# Fitting a helical minibinder to a DUF3299 protein

The surface this binder covers is a patch of short strands and neighbouring loops on a DUF3299 domain-containing protein from Maritimibacter. The binder is a helical miniprotein of 63 residues.

Target sequence: MRSTSLLALAAFAVPTTPLWANDDPWALLAAIEVDEIISDTSYTVKKTYPDAIRNGAQEFRITGYAVPMFPGVAGRDLLLVSDMGDCPFCGQPDHGASLQIQLDEDVLIEESQRISVIGALELVDDPETWQAAILRGARIADL

Starting binder: MSRLERRMREFLEIYLEFIERRAGGDRELKEDYARIALIHFRFNFRGERLMRRVFREFLEELQ

The two are predicted to dock like this:
């Protein structure tokens, strides 16, 4: 009598995480549609938000590279970028997405320091700026 | 002067005052601050040709 193991077909269910919907905060921000209408007499921006953030978010966590507004000074205003790239002067103006951060306290942060922040993602509906979102009341969070 | 150009110049004036106060005559530190100023300037504004002209004049004023 031959014993055939039918359990070989169930060798293991190694869960392969499907490649679909990205939980990456930068991908969510990049999904915001920005339509700039520029003329000699006006600058107007229409913004369309994905459903996940159409009302903002209260506890939005994001990790990136810090660009403090005033280096060498403890402050609460900075830009977070997803990728530093080479040189800002060398024509990499969209080093991936960027997000303005307003911390809830002054912090001394080094240029290009990789940080995680958590705060209130607020929509910027001002039609006179291309900026679509800002993170307010933010704090430095553990990676 | 257009409203956009005036906003650009007002924005950079803030950096001019900051850099002159913090760097004094330190040319290397001025250059480092100017790089940061450019990053924030490009975040806040659009209009490549106008931006180049306004920023070049800002750099000349820093000297």
């Amino acid at each position: 009598m031959r014993s055939t193991s039918l359990l070989a077909l169930a060798a293991f269910a190694v869960p392969t995480t499907p490649l679909w919907a990205n939980d990456d905060p930068w991908a969510l921000l990049a999904a915001i549609e920005v339509d700039e209408i520029i003329s000699d007499t006006s600058y107007t921006v229409k913004k369309t938000y994905p459903d996940a953030i159409r009302n903002g978010a209260q506890e939005f966590r994001i990790t990136g590279y810090a660009v403090p507004m005033f280096p060498g000074v403890a402050g609460r205003d900075l830009l977070l970028v997803s990728d530093m790239g080479d040189c800002p002067f060398c024509g990499q103006p969209d080093h991936g997405a960027s997000l303005q951060i307003q911390l809830d306290e002054d912090v001394l942060i080094e240029e290009s320091q990789r940080i995680s922040v958590i705060g209130a993602l607020e929509l910027v509906d001002d039609p006179e700026t291309w900026q679509a979102a800002i993170l307010r009341g933010a704090r430095i969070a553990d990676l | 002067m257009s409203r956009l150009e005036r906003r650009m110049r007002e924005f950079l004036e803030i950096y001019l005052e900051f850099i002159e106060r913090r760097a004094g005559g330190d040319r290397e530190l001025k250059e480092d601050y100017a790089r940061i100023a450019l990053i924030h300037f490009r975040f806040n504004f659009r209009g490549e040709r106008l931006m180049r002209r306004v920023f070049r004049e800002f750099l000349e004023e820093l000297q």

Every structure and outcome here comes from computation, and no affinity has been measured. Each trial alters the template, meaning the best design so far, and is judged against it. All changes are to the binder.

## Helix 2 and its flanks

Problem 1. What follows from Ile36His in helix 2 together with Phe55Ile in helix 3?

Solution. The pair is predicted to diminish binding. His36 keeps isoleucine's contacts with target Val67, Pro71 and Glu111, adds Pro68 and hydrogen-bonds to Glu111. Position 55 has no lasting target contact either way. Burying a polar ring may cost more than the bond repays, but a disturbance of helix 3 could also be responsible.

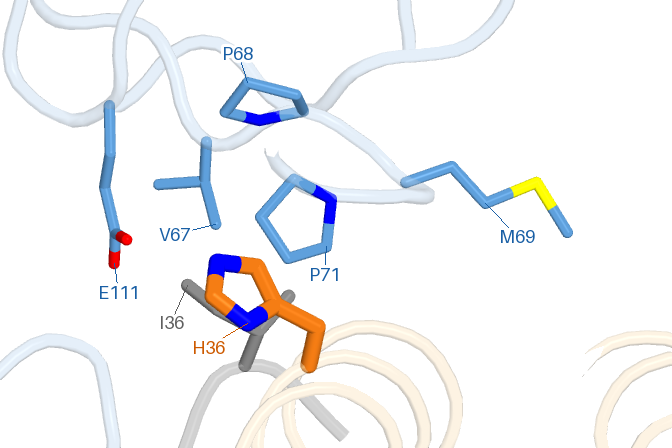
Ile36His near target Val67, Pro71 and Glu111, with the old side chain gray, the new one orange and target residues blue. Each close-up shows one of several predicted models, with close polar atoms joined by dashes; the text goes by what most predictions agree on, which may be fewer bonds.

Problem 2. How does Phe43Leu, late in helix 2, fare?

Solution. Its predicted effect is negative. Phenylalanine lies against target Leu79, Ser98, Gln100, Trp130 and Gln131, and its backbone hydrogen-bonds to Trp130. Leucine keeps Leu79 and Ser98 and picks up Pro93, but loses the rest. The site seems to need an aromatic ring's reach.

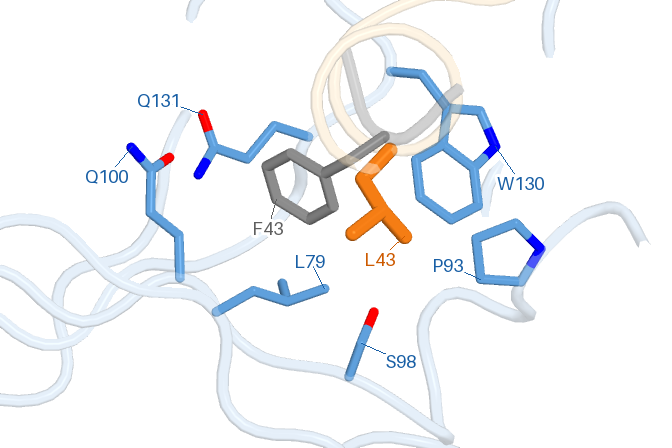
Phe43Leu among target Leu79, Pro93, Ser98, Gln100, Trp130 and Gln131.

Problem 3. What does Arg22Thr do in helix 1?

Solution. Predicted binding is about unchanged, so the template stays. Arginine hydrogen-bonds to the backbone of target Gly72 and touches Val73, while the shorter threonine holds neither. These contacts appear dispensable, although a new salt bridge from binder Arg7 to target Glu128 may compensate.

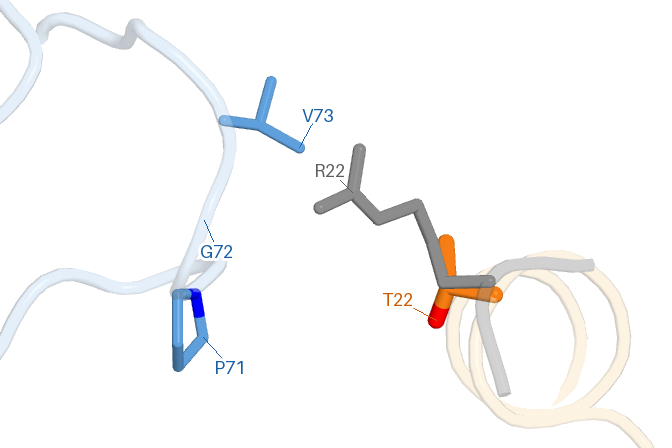
Arg22Thr beside target Pro71, Gly72 and Val73.

Problem 4. What comes of Arg3Met in helix 1 with Phe45Leu in the loop after helix 2?

Solution. Together they are predicted to diminish binding sharply, and the binder can no longer be placed reliably. Methionine cannot make Arg3's salt bridge to target Glu128. Phe45 only grazes target Trp130, but might support the binder's fold. The two effects cannot be separated.

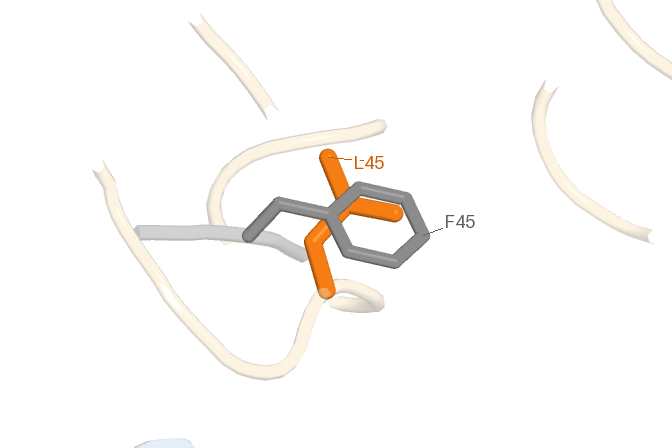
Phe45Leu, with no target residue near enough to draw.

Problem 5. How does Phe43Tyr in helix 2 compare?

Solution. The predicted effect is neutral, and phenylalanine stays. Tyrosine retains most of the ring's contacts, adds target Leu99 and hydrogen-bonds to the Gln100 backbone, but lets go of Trp130. The gains and losses may cancel.

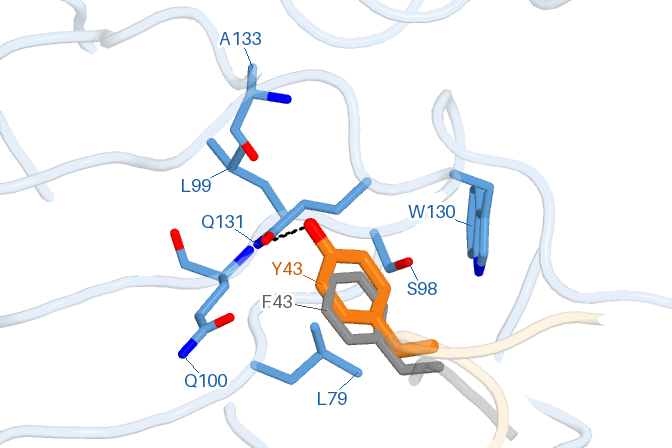
Phe43Tyr among target Leu79, Ser98, Leu99, Gln100 and Trp130.

## The facing sides of helices 1 and 2

Problem 6. What is the effect of Ile14Glu in helix 1 with His40Trp in helix 2?

Solution. The pair is predicted to boost binding and becomes the template. Glu14 touches target Phe70, as isoleucine does. Trp40 keeps histidine's hydrogen bond to the target's Val67 backbone and its contacts with Met69 and Leu79, while spreading to Asp77, Leu78 and Gln100. Fuller coverage by the larger ring is a plausible cause, though neither change is tested alone.

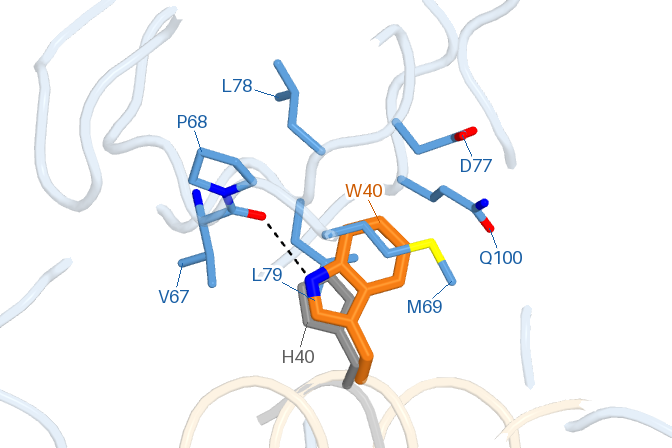
His40Trp against target Val67, Met69, Asp77, Leu78, Leu79 and Gln100.

Problem 7. What happens with Ile39Pro in helix 2?

Solution. The predicted effect is strongly negative, with no dependable binding arrangement left. Ile39 rests on target Val67 and Phe89. Proline lacks the amide hydrogen needed within a helix, so it probably distorts the segment that carries binder Trp40 and Phe43.

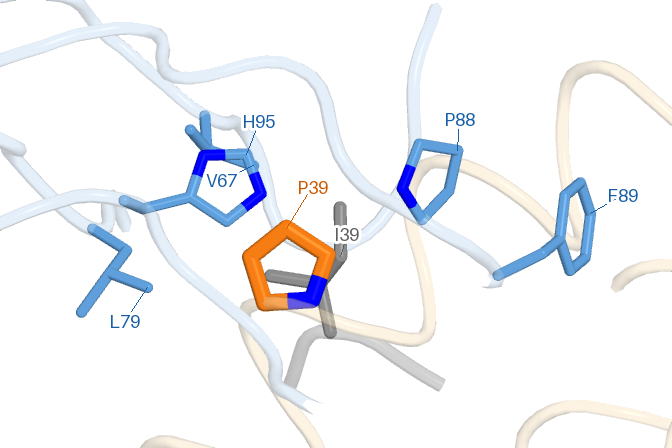
Ile39Pro near target Val67, Pro88 and Phe89.

Problem 8. How do Tyr15His in helix 1 and Trp40His in helix 2 fare together?

Solution. They are predicted to diminish binding greatly. His15 still touches target Met69 and Phe70 but loses tyrosine's hydrogen bond to the Met69 backbone. His40 gives up target Asp77, Leu78 and Gln100. The binder shifts, and its Arg3 and Arg7 lose their salt bridges to target Glu128. Either smaller ring could be at fault.

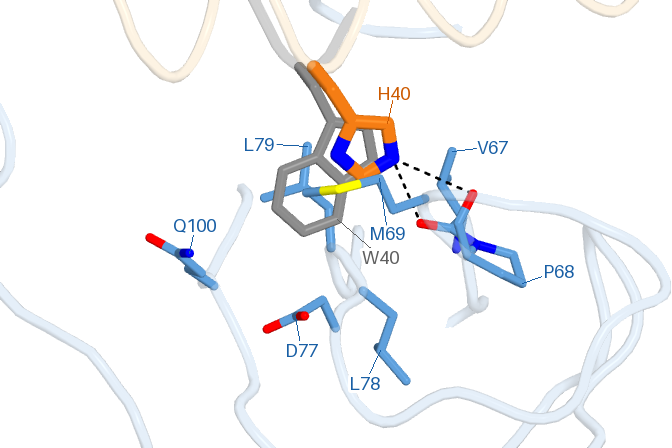
Trp40His near target Val67, Asp77, Leu78, Leu79 and Gln100.

Problem 9. What does Asn44Phe do at the end of helix 2?

Solution. It is predicted to boost binding and joins the template. Asparagine only skims the target, whereas phenylalanine settles against target Met69, Gln100 and Gln131, and its backbone hydrogen-bonds to Thr129 and Trp130. Binder Phe43 releases Trp130 in the process. The new ring probably fills space that the small polar side chain leaves open.

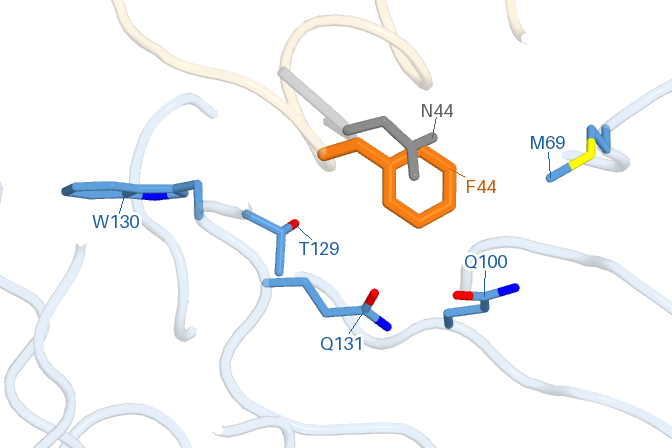
Asn44Phe beside target Met69, Gln100, Thr129, Trp130 and Gln131.

Problem 10. What follows from Phe18Tyr in helix 1 with Phe43Tyr in helix 2?

Solution. The predicted effect is positive, and both enter the template. Tyr18 keeps target Phe70 and Val73 and adds a hydrogen bond to the Pro71 backbone. Tyr43 preserves its ring contacts while hydrogen-bonding to target Gln131 and the backbones of Gln100 and Ala133. Hydroxyls suit these sites, where polar partners border the ring. Phe43Tyr alone is neutral in trial 5, but that template lacks Trp40 and Phe44, so the credit remains unassigned.

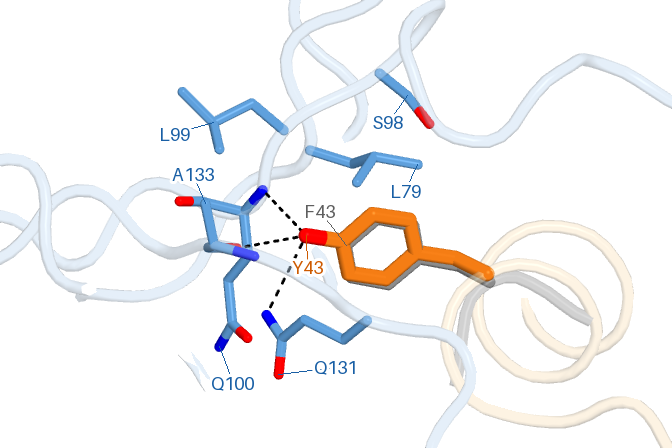
Phe43Tyr among target Leu79, Gln100, Gln131 and Ala133.

## Around the target's Pro71 loop and Glu36

Problem 11. How does Ile36Val in helix 2 fare?

Solution. Predicted binding holds about level, and isoleucine stays. Valine still meets target Pro71 but falls short of Val67 and Glu111, suggesting that those contacts contribute little from this position.

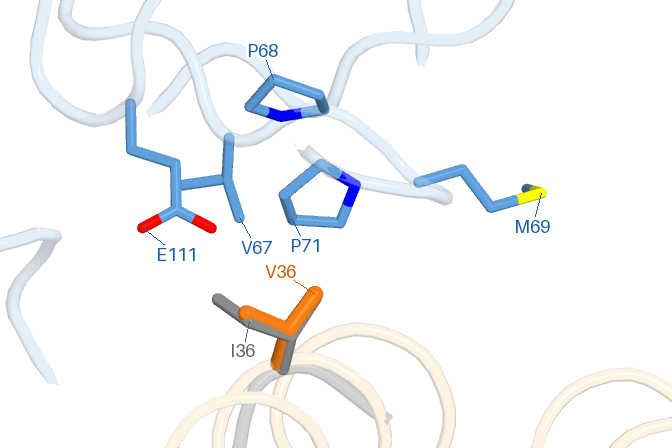
Ile36Val near target Val67, Pro71 and Glu111.

Problem 12. What about Tyr33Leu, early in helix 2?

Solution. The predicted effect is neutral, leaving the template as it is. Both side chains lie against target Pro71, so a nonpolar surface seems sufficient here, with or without a ring.

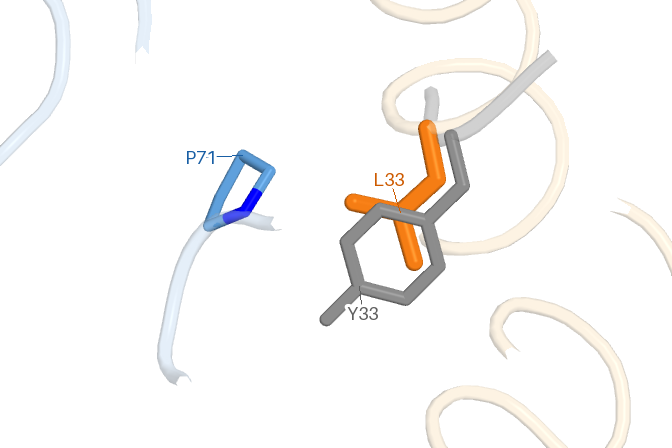
Tyr33Leu beside target Pro71.

Problem 13. What comes of Leu38Glu in helix 2 with Gly47Ala in the following loop?

Solution. The pair makes little predicted difference and is not kept. Neither residue at position 38 engages the target steadily, which may explain why a charge is tolerated. Ala47 preserves glycine's backbone hydrogen bonds to target Glu36 and Tyr43, and adds contact with that tyrosine.

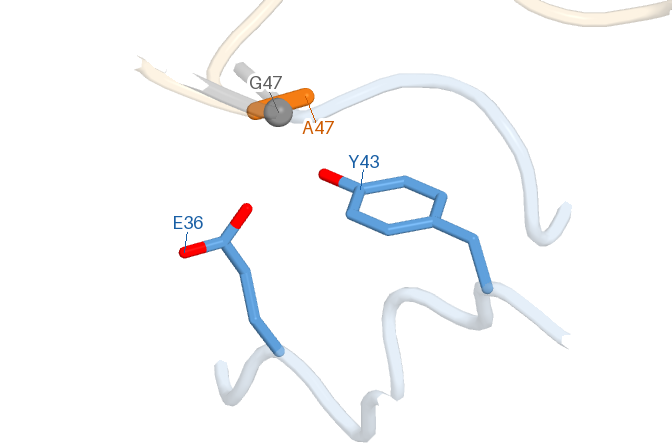
Gly47Ala beside target Glu36 and Tyr43.

Problem 14. What if Gly47Ala comes with Arg22Glu in helix 1?

Solution. Binding is predicted to stay much the same, and so does the template. Glu22 touches target Val73 in place of Gly72. Ala47 lies against target Tyr43 but keeps only the hydrogen bond to Glu36. Tolerance of reversed charge supports a minor role for binder position 22.

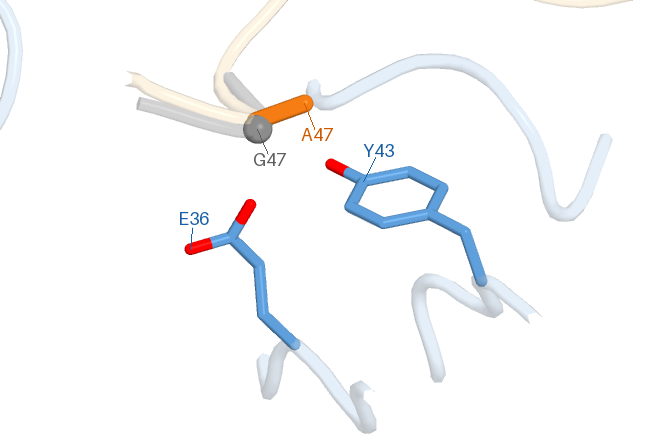
Gly47Ala with target Glu36 and Tyr43.

## The end of helix 2, its loop and the start of helix 1

Problem 15. What does Arg42Trp do in helix 2?

Solution. This change is predicted to diminish binding. Arginine lies along target Pro93, whereas tryptophan merely brushes Gln92 and Pro93. Binder Gly47 also loses its hydrogen bond to target Glu36, though binder Arg46 gains a salt bridge there. The rigid ring may fit this edge less well than a flexible chain.

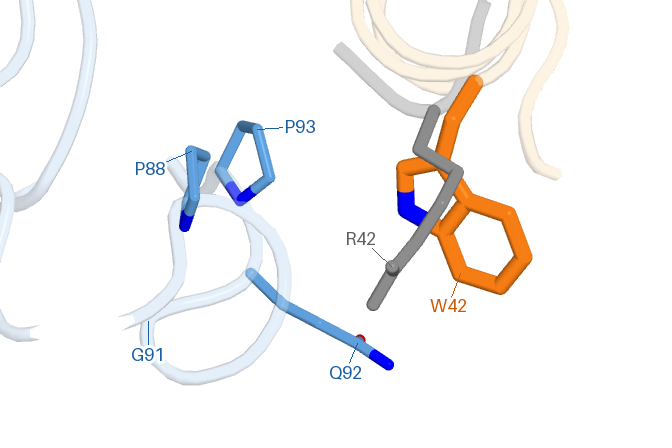
Arg42Trp near target Gly91, Gln92 and Pro93.

Problem 16. How do Tyr43Leu in helix 2 and Arg46Ala in the loop fare?

Solution. Their predicted effect is heavily negative. Leu43 loses target Leu79, Ser98, Leu99 and Gln100, along with tyrosine's hydrogen bonds. Ala46 gives up arginine's contacts with target Glu36, Trp130 and the Pro93 backbone. Both instead make backbone hydrogen bonds along the target's Glu128 to Gln131 loop, apparently a poor exchange. Trial 2 makes leucine suspect, but alanine may share the blame.

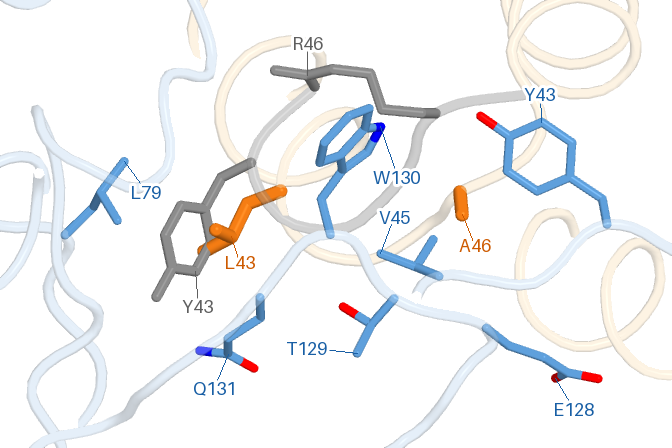
Tyr43Leu and Arg46Ala near target Tyr43, Leu79, Glu128, Thr129, Trp130 and Gln131.

Problem 17. What does Gly47Ala in the loop do alone?

Solution. Its predicted effect is neutral, so glycine remains. The backbone hydrogen bonds to target Glu36 and Tyr43 persist, and the added methyl touches that tyrosine without evident benefit.

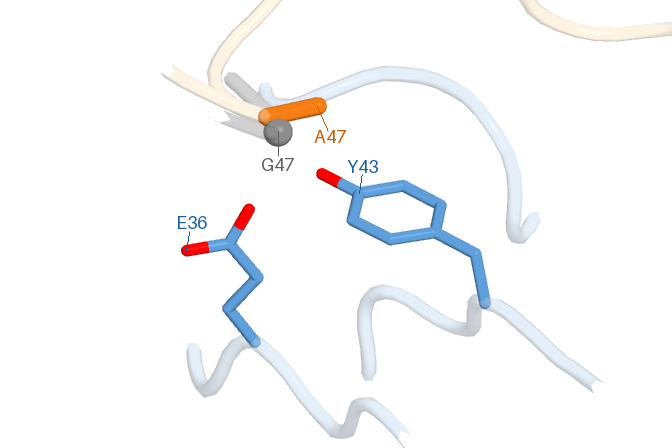
Gly47Ala next to target Glu36 and Tyr43.

Problem 18. What follows from Ile36Val with Arg42Met, both in helix 2?

Solution. Binding is predicted to diminish. Val36 again retains only target Pro71, while Met42 trades target Pro93 for Phe89. Because Ile36Val alone is neutral on this template, Arg42Met is the likelier cause. As with tryptophan at 42, close contact with Pro93 disappears, along with binder Gly47's bond to target Glu36.

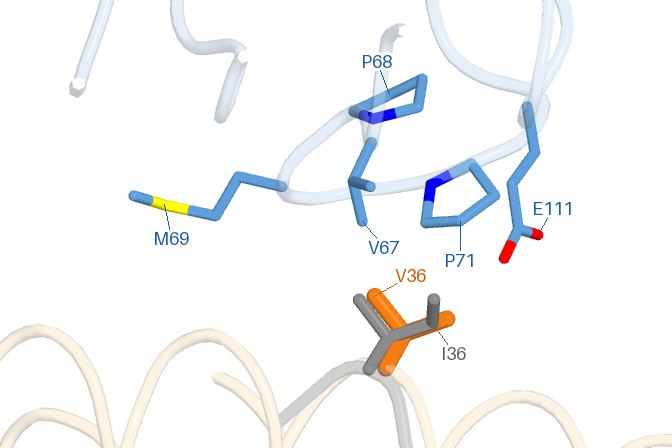
Ile36Val beside target Val67, Pro71 and Glu111.

Problem 19. How does Arg7Val in helix 1 fare?

Solution. The predicted effect is negative. Arg7 forms salt bridges with target Asp126 and Glu128, while the short, uncharged valine makes no lasting contact. Losing the charge pairing with this acidic loop is the probable reason.

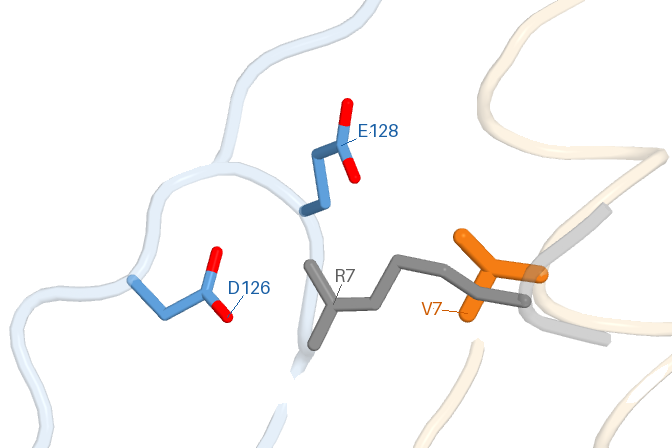
Arg7Val near target Asp126 and Glu128.

## What this target wants

The best design is the template from trial 10, carrying Ile14Glu, Phe18Tyr, His40Trp, Phe43Tyr and Asn44Phe. It is predicted to bind far better than the start, with a confidently modelled interface.

Final binder: MSRLERRMREFLEEYLEYIERRAGGDRELKEDYARIALIWFRYFFRGERLMRRVFREFLEELQ

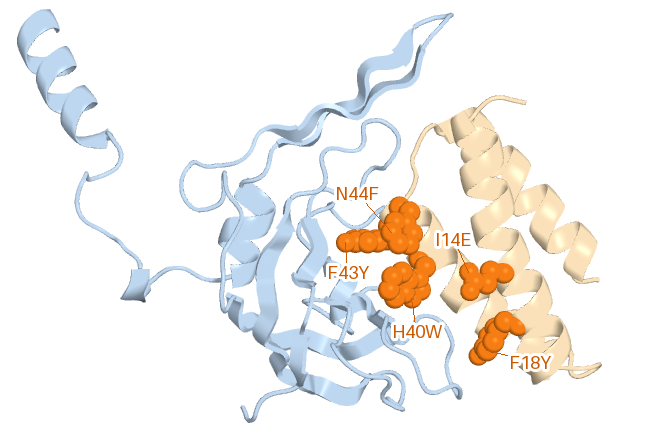
The final complex, with the target pale blue, the binder pale orange and side chains that differ from the start as orange spheres.

The predictions favor an aromatic cluster on binder helix 2. Trp40 covers the target around Met69 and Leu79, phenylalanine or tyrosine at 43 spans Leu79 to Gln131, and Phe44 meets Met69 and Gln100. On helix 1, Tyr15 and Tyr18 combine ring contacts with hydrogen bonds to the backbone of the target's Met69 to Pro71 stretch. The evidence for positions 15, 18 and 40 comes only from paired changes.

At the edges, the predictions favor Arg7 facing target Asp126 and Glu128, and Arg42 beside target Pro93. Binder Arg3, Phe45 and Arg46 are prudent to keep, though none is tested alone. There is latitude at binder positions 22 and 38, for smaller nonpolar residues at 33 and 36, and for alanine at 47.

The changes to avoid are proline at 39, leucine at 43, tryptophan or methionine at 42, valine at 7, and histidines at 15 and 40 together. An added hydrogen bond does not by itself ensure better predicted binding, and the favored designs pair such bonds with well-fitted rings.